User: The target is a flavodoxin-like domain-containing protein from Actinomycetota: MGTSQKTLTNTPRGSASSRNRAMKAAILIESLTGNTWKAGERIAANLQQENWSITGISPVKNPDHKSIQDADMVIVGTWVHGLFVVGQSPWGIDGLRALPAMAGKKAAAFCTFALNPGGSLDVMTRELEYRGAEVVGGLALHRSKLAAHAEEFAIRLTDSTASK

The starting design is a 78-residue minibinder: MRRRRRRFRRRGGSFGYVGLSTEEKERLILLYIRFGGDEDAVAREVVRDAPEEERRVLESDVRVALRLLLRELRRLSA

Here is the predicted structure of the unmutated complex.
Amino acid sequence: MGTSQKTLTNTPRGSASSRNRAMKAAILIESLTGNTWKAGERIAANLQQENWSITGISPVKNPDHKSIQDADMVIVGTWVHGLFVVGQSPWGIDGLRALPAMAGKKAAAFCTFALNPGGSLDVMTRELEYRGAEVVGGLALHRSKLAAHAEEFAIRLTDSTASK
Amino acid sequence: MRRRRRRFRRRGGSFGYVGLSTEEKERLILLYIRFGGDEDAVAREVVRDAPEEERRVLESDVRVALRLLLRELRRLSA
């Protein structure tokens, strides 16, 4: 992989950050009881406050392909299932495996959980990376703190894509 | 900030949560005012003594924490 010439030249053109401000995000949700869908909606609202455009929110099992095609970032959210200390994993991983190739796309993941998210974000990240996405990060959102955690996810994502 | 060793750095695709004590919140607000609202300057000052290889990640954590704090304060004043 070649080195980044921007770091070597250290000559960004004045308003370089302004070219990256209008990010577009597609949100894909796997939800059973609505908590994860609600979290996705909160993330969308917070991102819009941070000047993102939301190209669509759709189910992982029936994705809005136009929304994905138009986006710079694909955000995927699901919920954590599993008993006690056994089997914490993200629901609907087969749906993630059916998504189109994501070479050249940035991605981020979140999951909603009640007790323990386990390794759910790692599993989701691995699946997205296998499809070619550059995963910038993820956050597990506790179902009793959805508003605060969705806000933190959006602010984290915004900072991670704005600072270069 | 004494939490420069927290696991905020991305690992396997996850962000860390930001948590601040009351004292740390107060320091961030004072620095924010001192630097005229320059969030990047606040972050650089907070992490100036951190190991060089960790500074970018820690600066990101400080900017995120500061922005969340400012959003919280705006909600309380509205």

How does it sit on the target?

Reply: All structures and binding outcomes here are computed predictions, not measurements. A binder loop, F15 to V18, lies along the target's G138 to A140 strand and reaches its H149, E152 and R156. The binder's third helix rests V64 and L68 against target I155. Around them, binder D61 pairs with target R156, while binder R63, R67, R71 and R75 form salt bridges with the target's acidic D159, E50 and E151. Each trial mutates the baseline, the best binder so far.

User: Do Y17->H and R71->A reduce how well the binder holds on?

Reply: Yes, the predicted hold is greatly reduced. Y17 touches target L139 and hydrogen-bonds to A140 and H149, while R71 bonds to target N46, Q49, E50 and E151. The variant has no reliable placement. Alanine cannot replace that arginine's network, though either mutation may contribute.

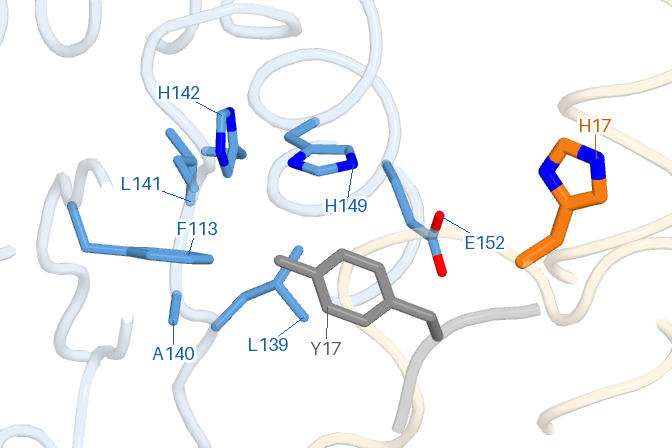
Y17->H overlaid on the baseline pose, with the old side chain gray, the new one orange, and target residues including L139, A140 and H149 blue. Each close-up shows one of several predicted models, with close polar atoms joined by dashes; the discussion ignores those that don't recur across predictions.

User: Say we put R10->E, V18->A and V64->I into the binder. Gain, loss, or no real change?

Reply: A large predicted loss. R10 has no stable contact, V18's backbone bonds to target E152, and V64 nestles against target I155, R156 and D159. Isoleucine might crowd that spot, but there is no dependable pose to confirm it.

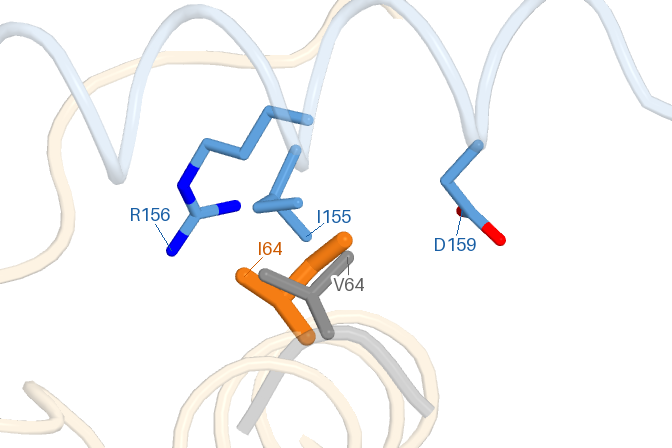
V64->I beside target I155, R156 and D159.

User: Does binding survive G13->D, R63->N and R67->K intact?

Reply: No, predicted binding weakens sharply, and the pose is uncertain. G13 grazes target G137 and G138, where aspartate may fit poorly. Neutral asparagine cannot keep R63's salt bridge to target D159, and lysine has less reach than R67 toward target E50.

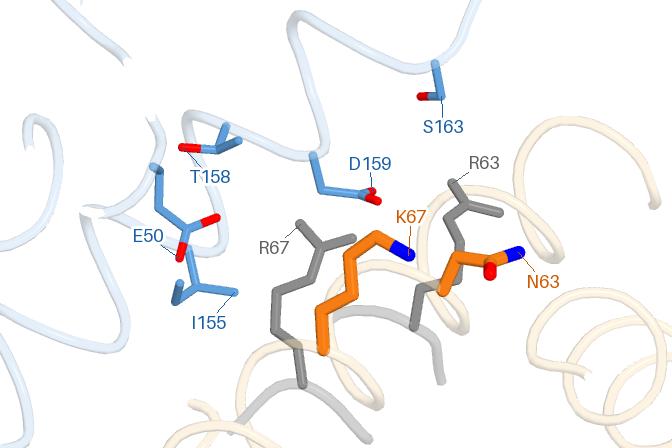
R67->K and R63->N overlaid on the baseline pose near target E50, I155 and D159.

User: Do F15->W and Y17->V loosen the hold?

Reply: No, the modelled hold becomes firmer, and this is the new baseline. W15 keeps the backbone hydrogen bond to target G138 and adds packing against target V136, L139, F153 and L157. V17 gives up tyrosine's hydrogen bonds but still touches target H149. The larger ring at 15 plausibly covers more hydrophobic surface, although neither mutation is tested alone.

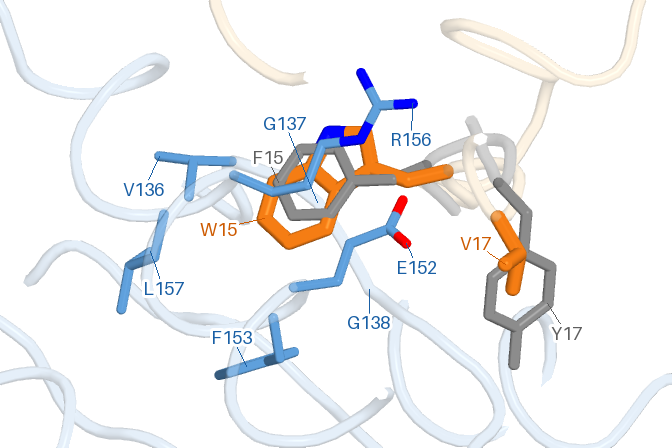
F15->W and Y17->V with target V136, G138, F153 and L157.

User: Suppose we add V17->Y, R63->M and R75->Y. Gain, loss, or no real change?

Reply: A large computed loss, without a trustworthy pose. The arginines pair with target D159 and E151, and both replacements lack their charge. Restoring tyrosine beside target H149 does not rescue the combination.

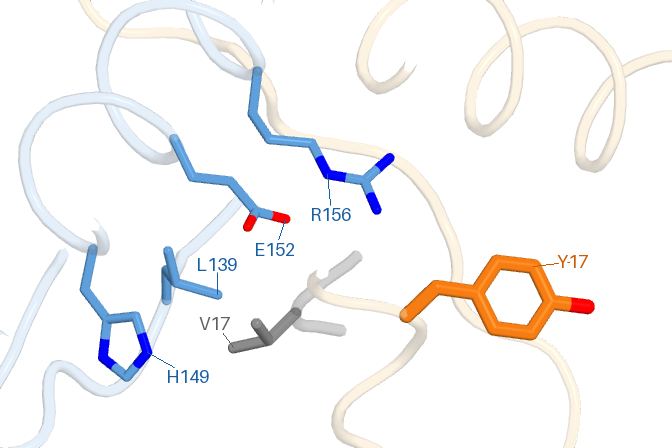
V17->Y overlaid on the baseline pose near target L139 and H149.

User: Does binding come through G16->T, R48->K and L68->F intact?

Reply: No, it is predicted to weaken greatly, with no clear placement. G16's backbone bonds to target R156, and R48 has no lasting contact. L68 fits against target E151, E152 and I155, where a rigid ring may be too bulky.

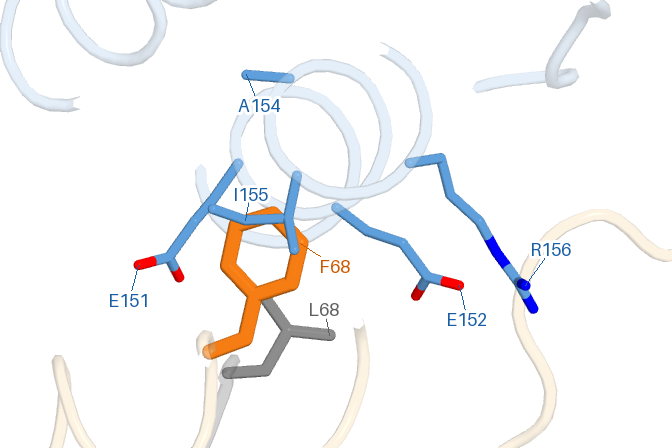
L68->F overlaid on the baseline pose near target E151, E152 and I155.

User: Do G16->W, D61->Q and L68->I reduce the binder's grip?

Reply: Yes, the predicted grip is much weaker. Glutamine removes the charge that pairs D61 with target R156, tryptophan adds bulk near that same arginine, and isoleucine reshapes the side chain facing target I155. With the pose unresolved, these remain possible causes.

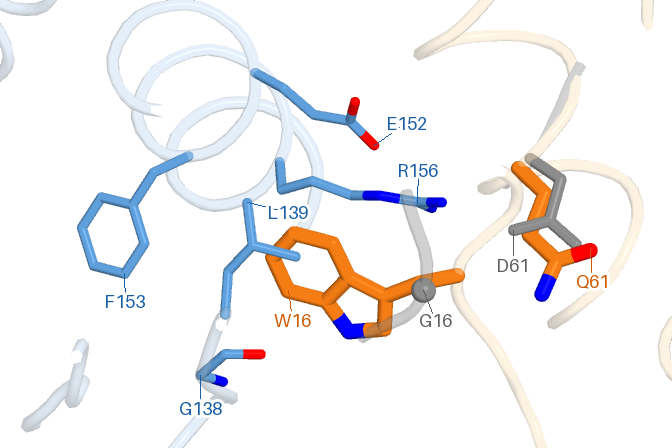
G16->W and D61->Q overlaid on the baseline pose near target F153 and R156.

User: Say we introduce G16->T, L68->F and R75->K. Gain, loss, or neither?

Reply: A large predicted loss, again without a settled pose. Lysine keeps the positive charge facing target E151. G16->T and L68->F now share two losses, which casts suspicion on them without separating their effects.

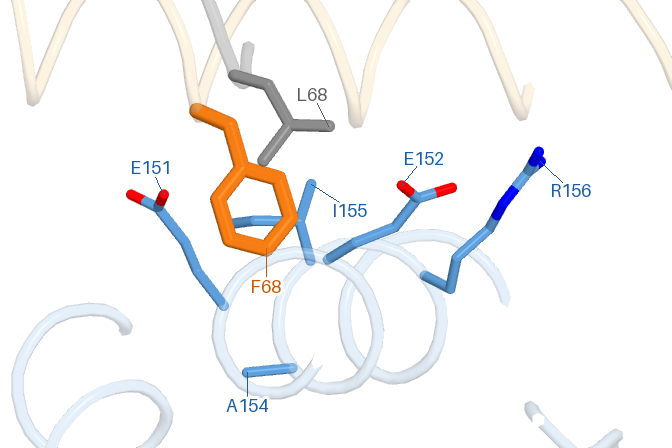
L68->F overlaid on the baseline pose beside target E151, A154 and I155.

User: Does binding survive R11->N, D38->Q and R63->K?

Reply: No, modelled binding weakens greatly, and the binder shifts. N11 loses a faint contact with target D122, position 38 has no stable contact before or after, and K63 retains the salt bridge to target D159. These contacts do not explain so large a drop.

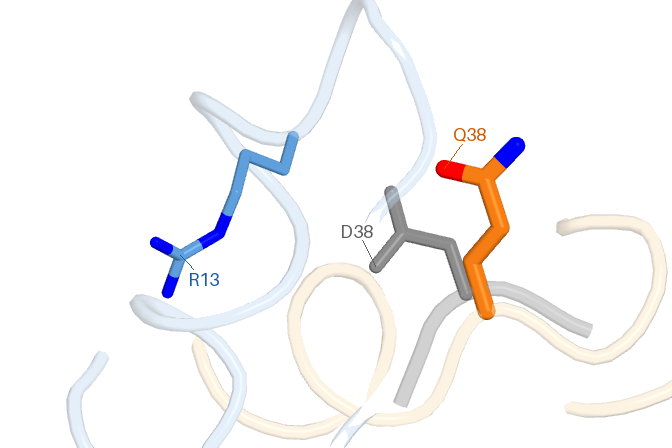
D38->Q with target R13.

User: Do D38->E, L68->I and R71->M weaken the hold?

Reply: Yes, the computed hold is far weaker, and no reliable pose emerges. D38 has no steady partner, whereas L68 and R71 both lie against target I155. Methionine could preserve some packing, but not arginine's hydrogen bonds or its salt bridges to target E50 and E151.

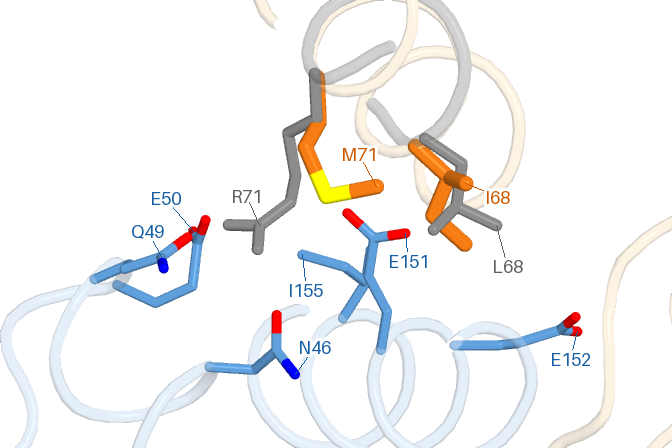
R71->M and L68->I overlaid on the baseline pose near target N46, Q49, E50 and E151.

User: With V17->Y, V18->R and L68->Y, is there a gain, a loss, or no real change?

Reply: A large predicted loss. V17 touches target H149, while V18 and L68 both touch target E152. All three side chains grow, so crowding is plausible, though the variant cannot be placed with confidence.

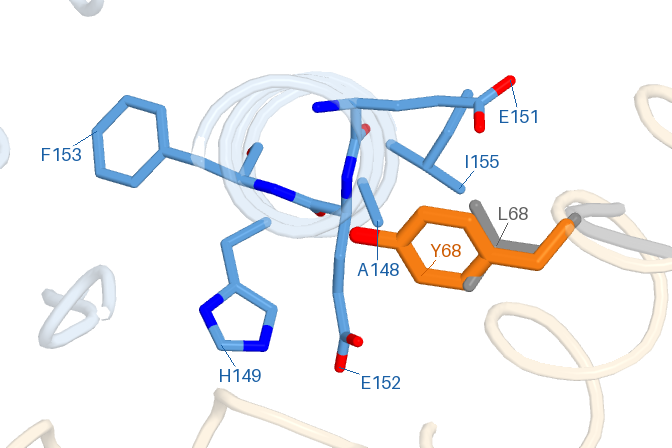
L68->Y overlaid on the baseline pose near target E151, E152 and I155.

User: Does binding stay intact with S14->Y, G16->E and D40->N?

Reply: Yes, and it is predicted to improve, so all three carry forward. Where serine touches only target L121, Y14 also meets target G138 and hydrogen-bonds to D122. E16 keeps the backbone bond to target R156, and N40 newly brushes target K164. The added contacts may outweigh the loss of backbone bonds from binder G12 and G13 to target T125 and G138, and of W15's contact with target V136.

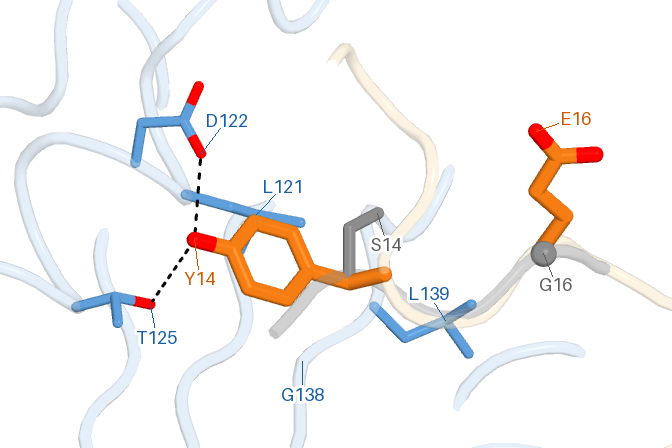
S14->Y and G16->E with target L121, D122 and G138.

User: Do V17->I, V18->A and D61->E reduce the hold?

Reply: Yes, the predicted hold falls steeply. I17 adds contact with target L139, E61 still pairs with target R156, and binder G13 regains its backbone bond. A18 keeps its backbone bond to target E152 but stops packing against it. That may matter, but the contacts explain the drop poorly.

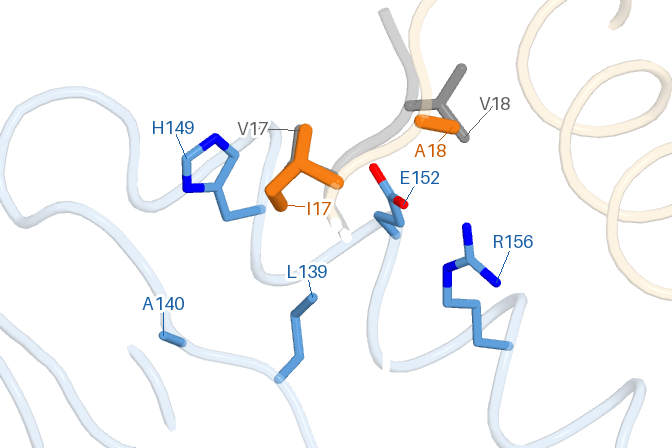
V17->I and V18->A with target L139, H149 and E152.

User: Say we make R4->M, E16->T and N40->D. Gain, loss, or no real change?

Reply: No real change is predicted, so the baseline stays. Position 4 has no stable contact, and D40 loses only a glancing touch on target K164. T16 still bonds to target R156 through its backbone. Threonine's tolerance here points toward L68->F in the earlier shared losses, though the baseline differs.

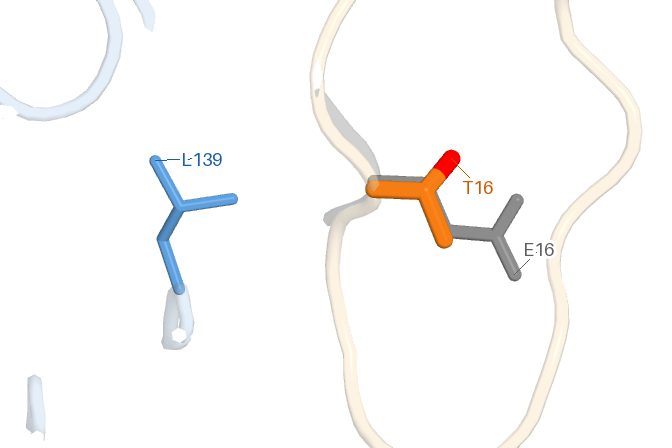
E16->T beside target L139.

User: Does binding survive V18->H and S60->K intact?

Reply: No, computed binding is far weaker, with no convincing pose. Histidine may fit poorly where valine meets target E152. Lysine could attract target D159, but may be too long to replace serine's hydrogen bond to it.

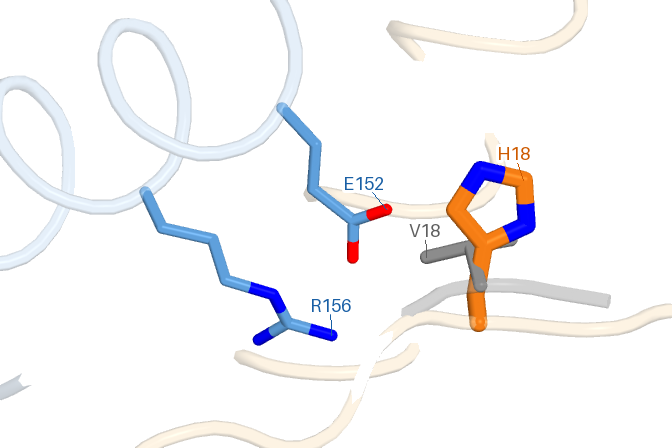
V18->H with target E152 and R156.

User: Do Y14->I, A65->G and S77->A loosen the grip?

Reply: No, the predicted grip tightens, making this the baseline. I14 still lies against target L121 and D122, but loses tyrosine's hydrogen bond and its contact with target G138. Positions 65 and 77 make no steady contact in either form. Isoleucine may suit the target's leucine, but the contacts leave the gain unexplained.

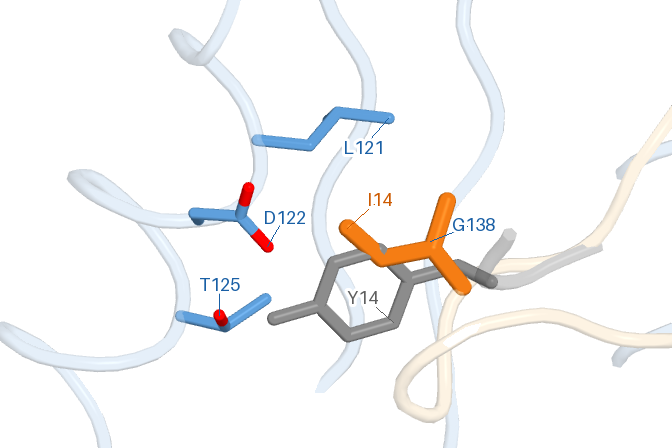
Y14->I with target L121, D122 and G138.

User: Suppose we introduce F8->P, R9->L and E16->T. Gain, loss, or neither?

Reply: Neither, as modelled, so the baseline is kept. The binder shifts, but loop positions 8 and 9 still lack stable contacts, and T16 preserves the backbone bond to target R156.

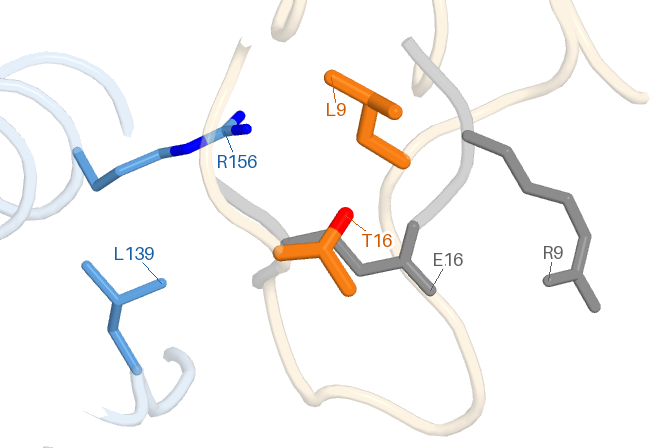
E16->T and R9->L with target L139 and R156.

User: Which design is best overall?

Reply: The one carrying S14->I, F15->W, G16->E, Y17->V, D40->N, A65->G and S77->A. It is predicted to bind far better than the start, with a confidently modelled interface.

Its sequence is: MRRRRRRFRRRGGIWEVVGLSTEEKERLILLYIRFGGDENAVAREVVRDAPEEERRVLESDVRVGLRLLLRELRRLAA

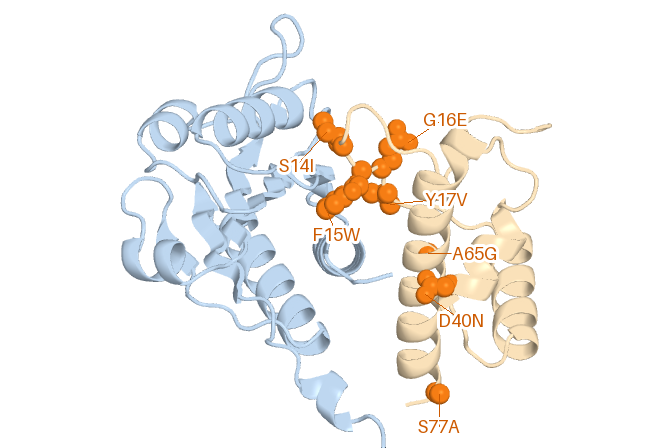
The whole final complex, with the target pale blue, the binder pale orange, and side chains that differ from the start as orange spheres.

User: What does this target want from a binder?

Reply: The predictions favor a hydrophobic loop beside a charged helix, though every trial combines mutations, so individual preferences are inferred. In the binder's loop, they favor isoleucine at 14 against target L121, tryptophan at 15 across target L139, F153 and L157, and compact valines at 17 and 18 by target H149 and E152. Position 16 bonds through its backbone and accepts glutamate or threonine.

On the binder's helix, they favor V64 and L68 against target I155, D61 opposite target R156, S60 and R63 at target D159, and R67, R71 and R75 facing target E50 and E151. They argue against removing those charges or putting bulky side chains at 18 or 68. Every trial that alters this helix face fares far worse, even when the replacement is conservative.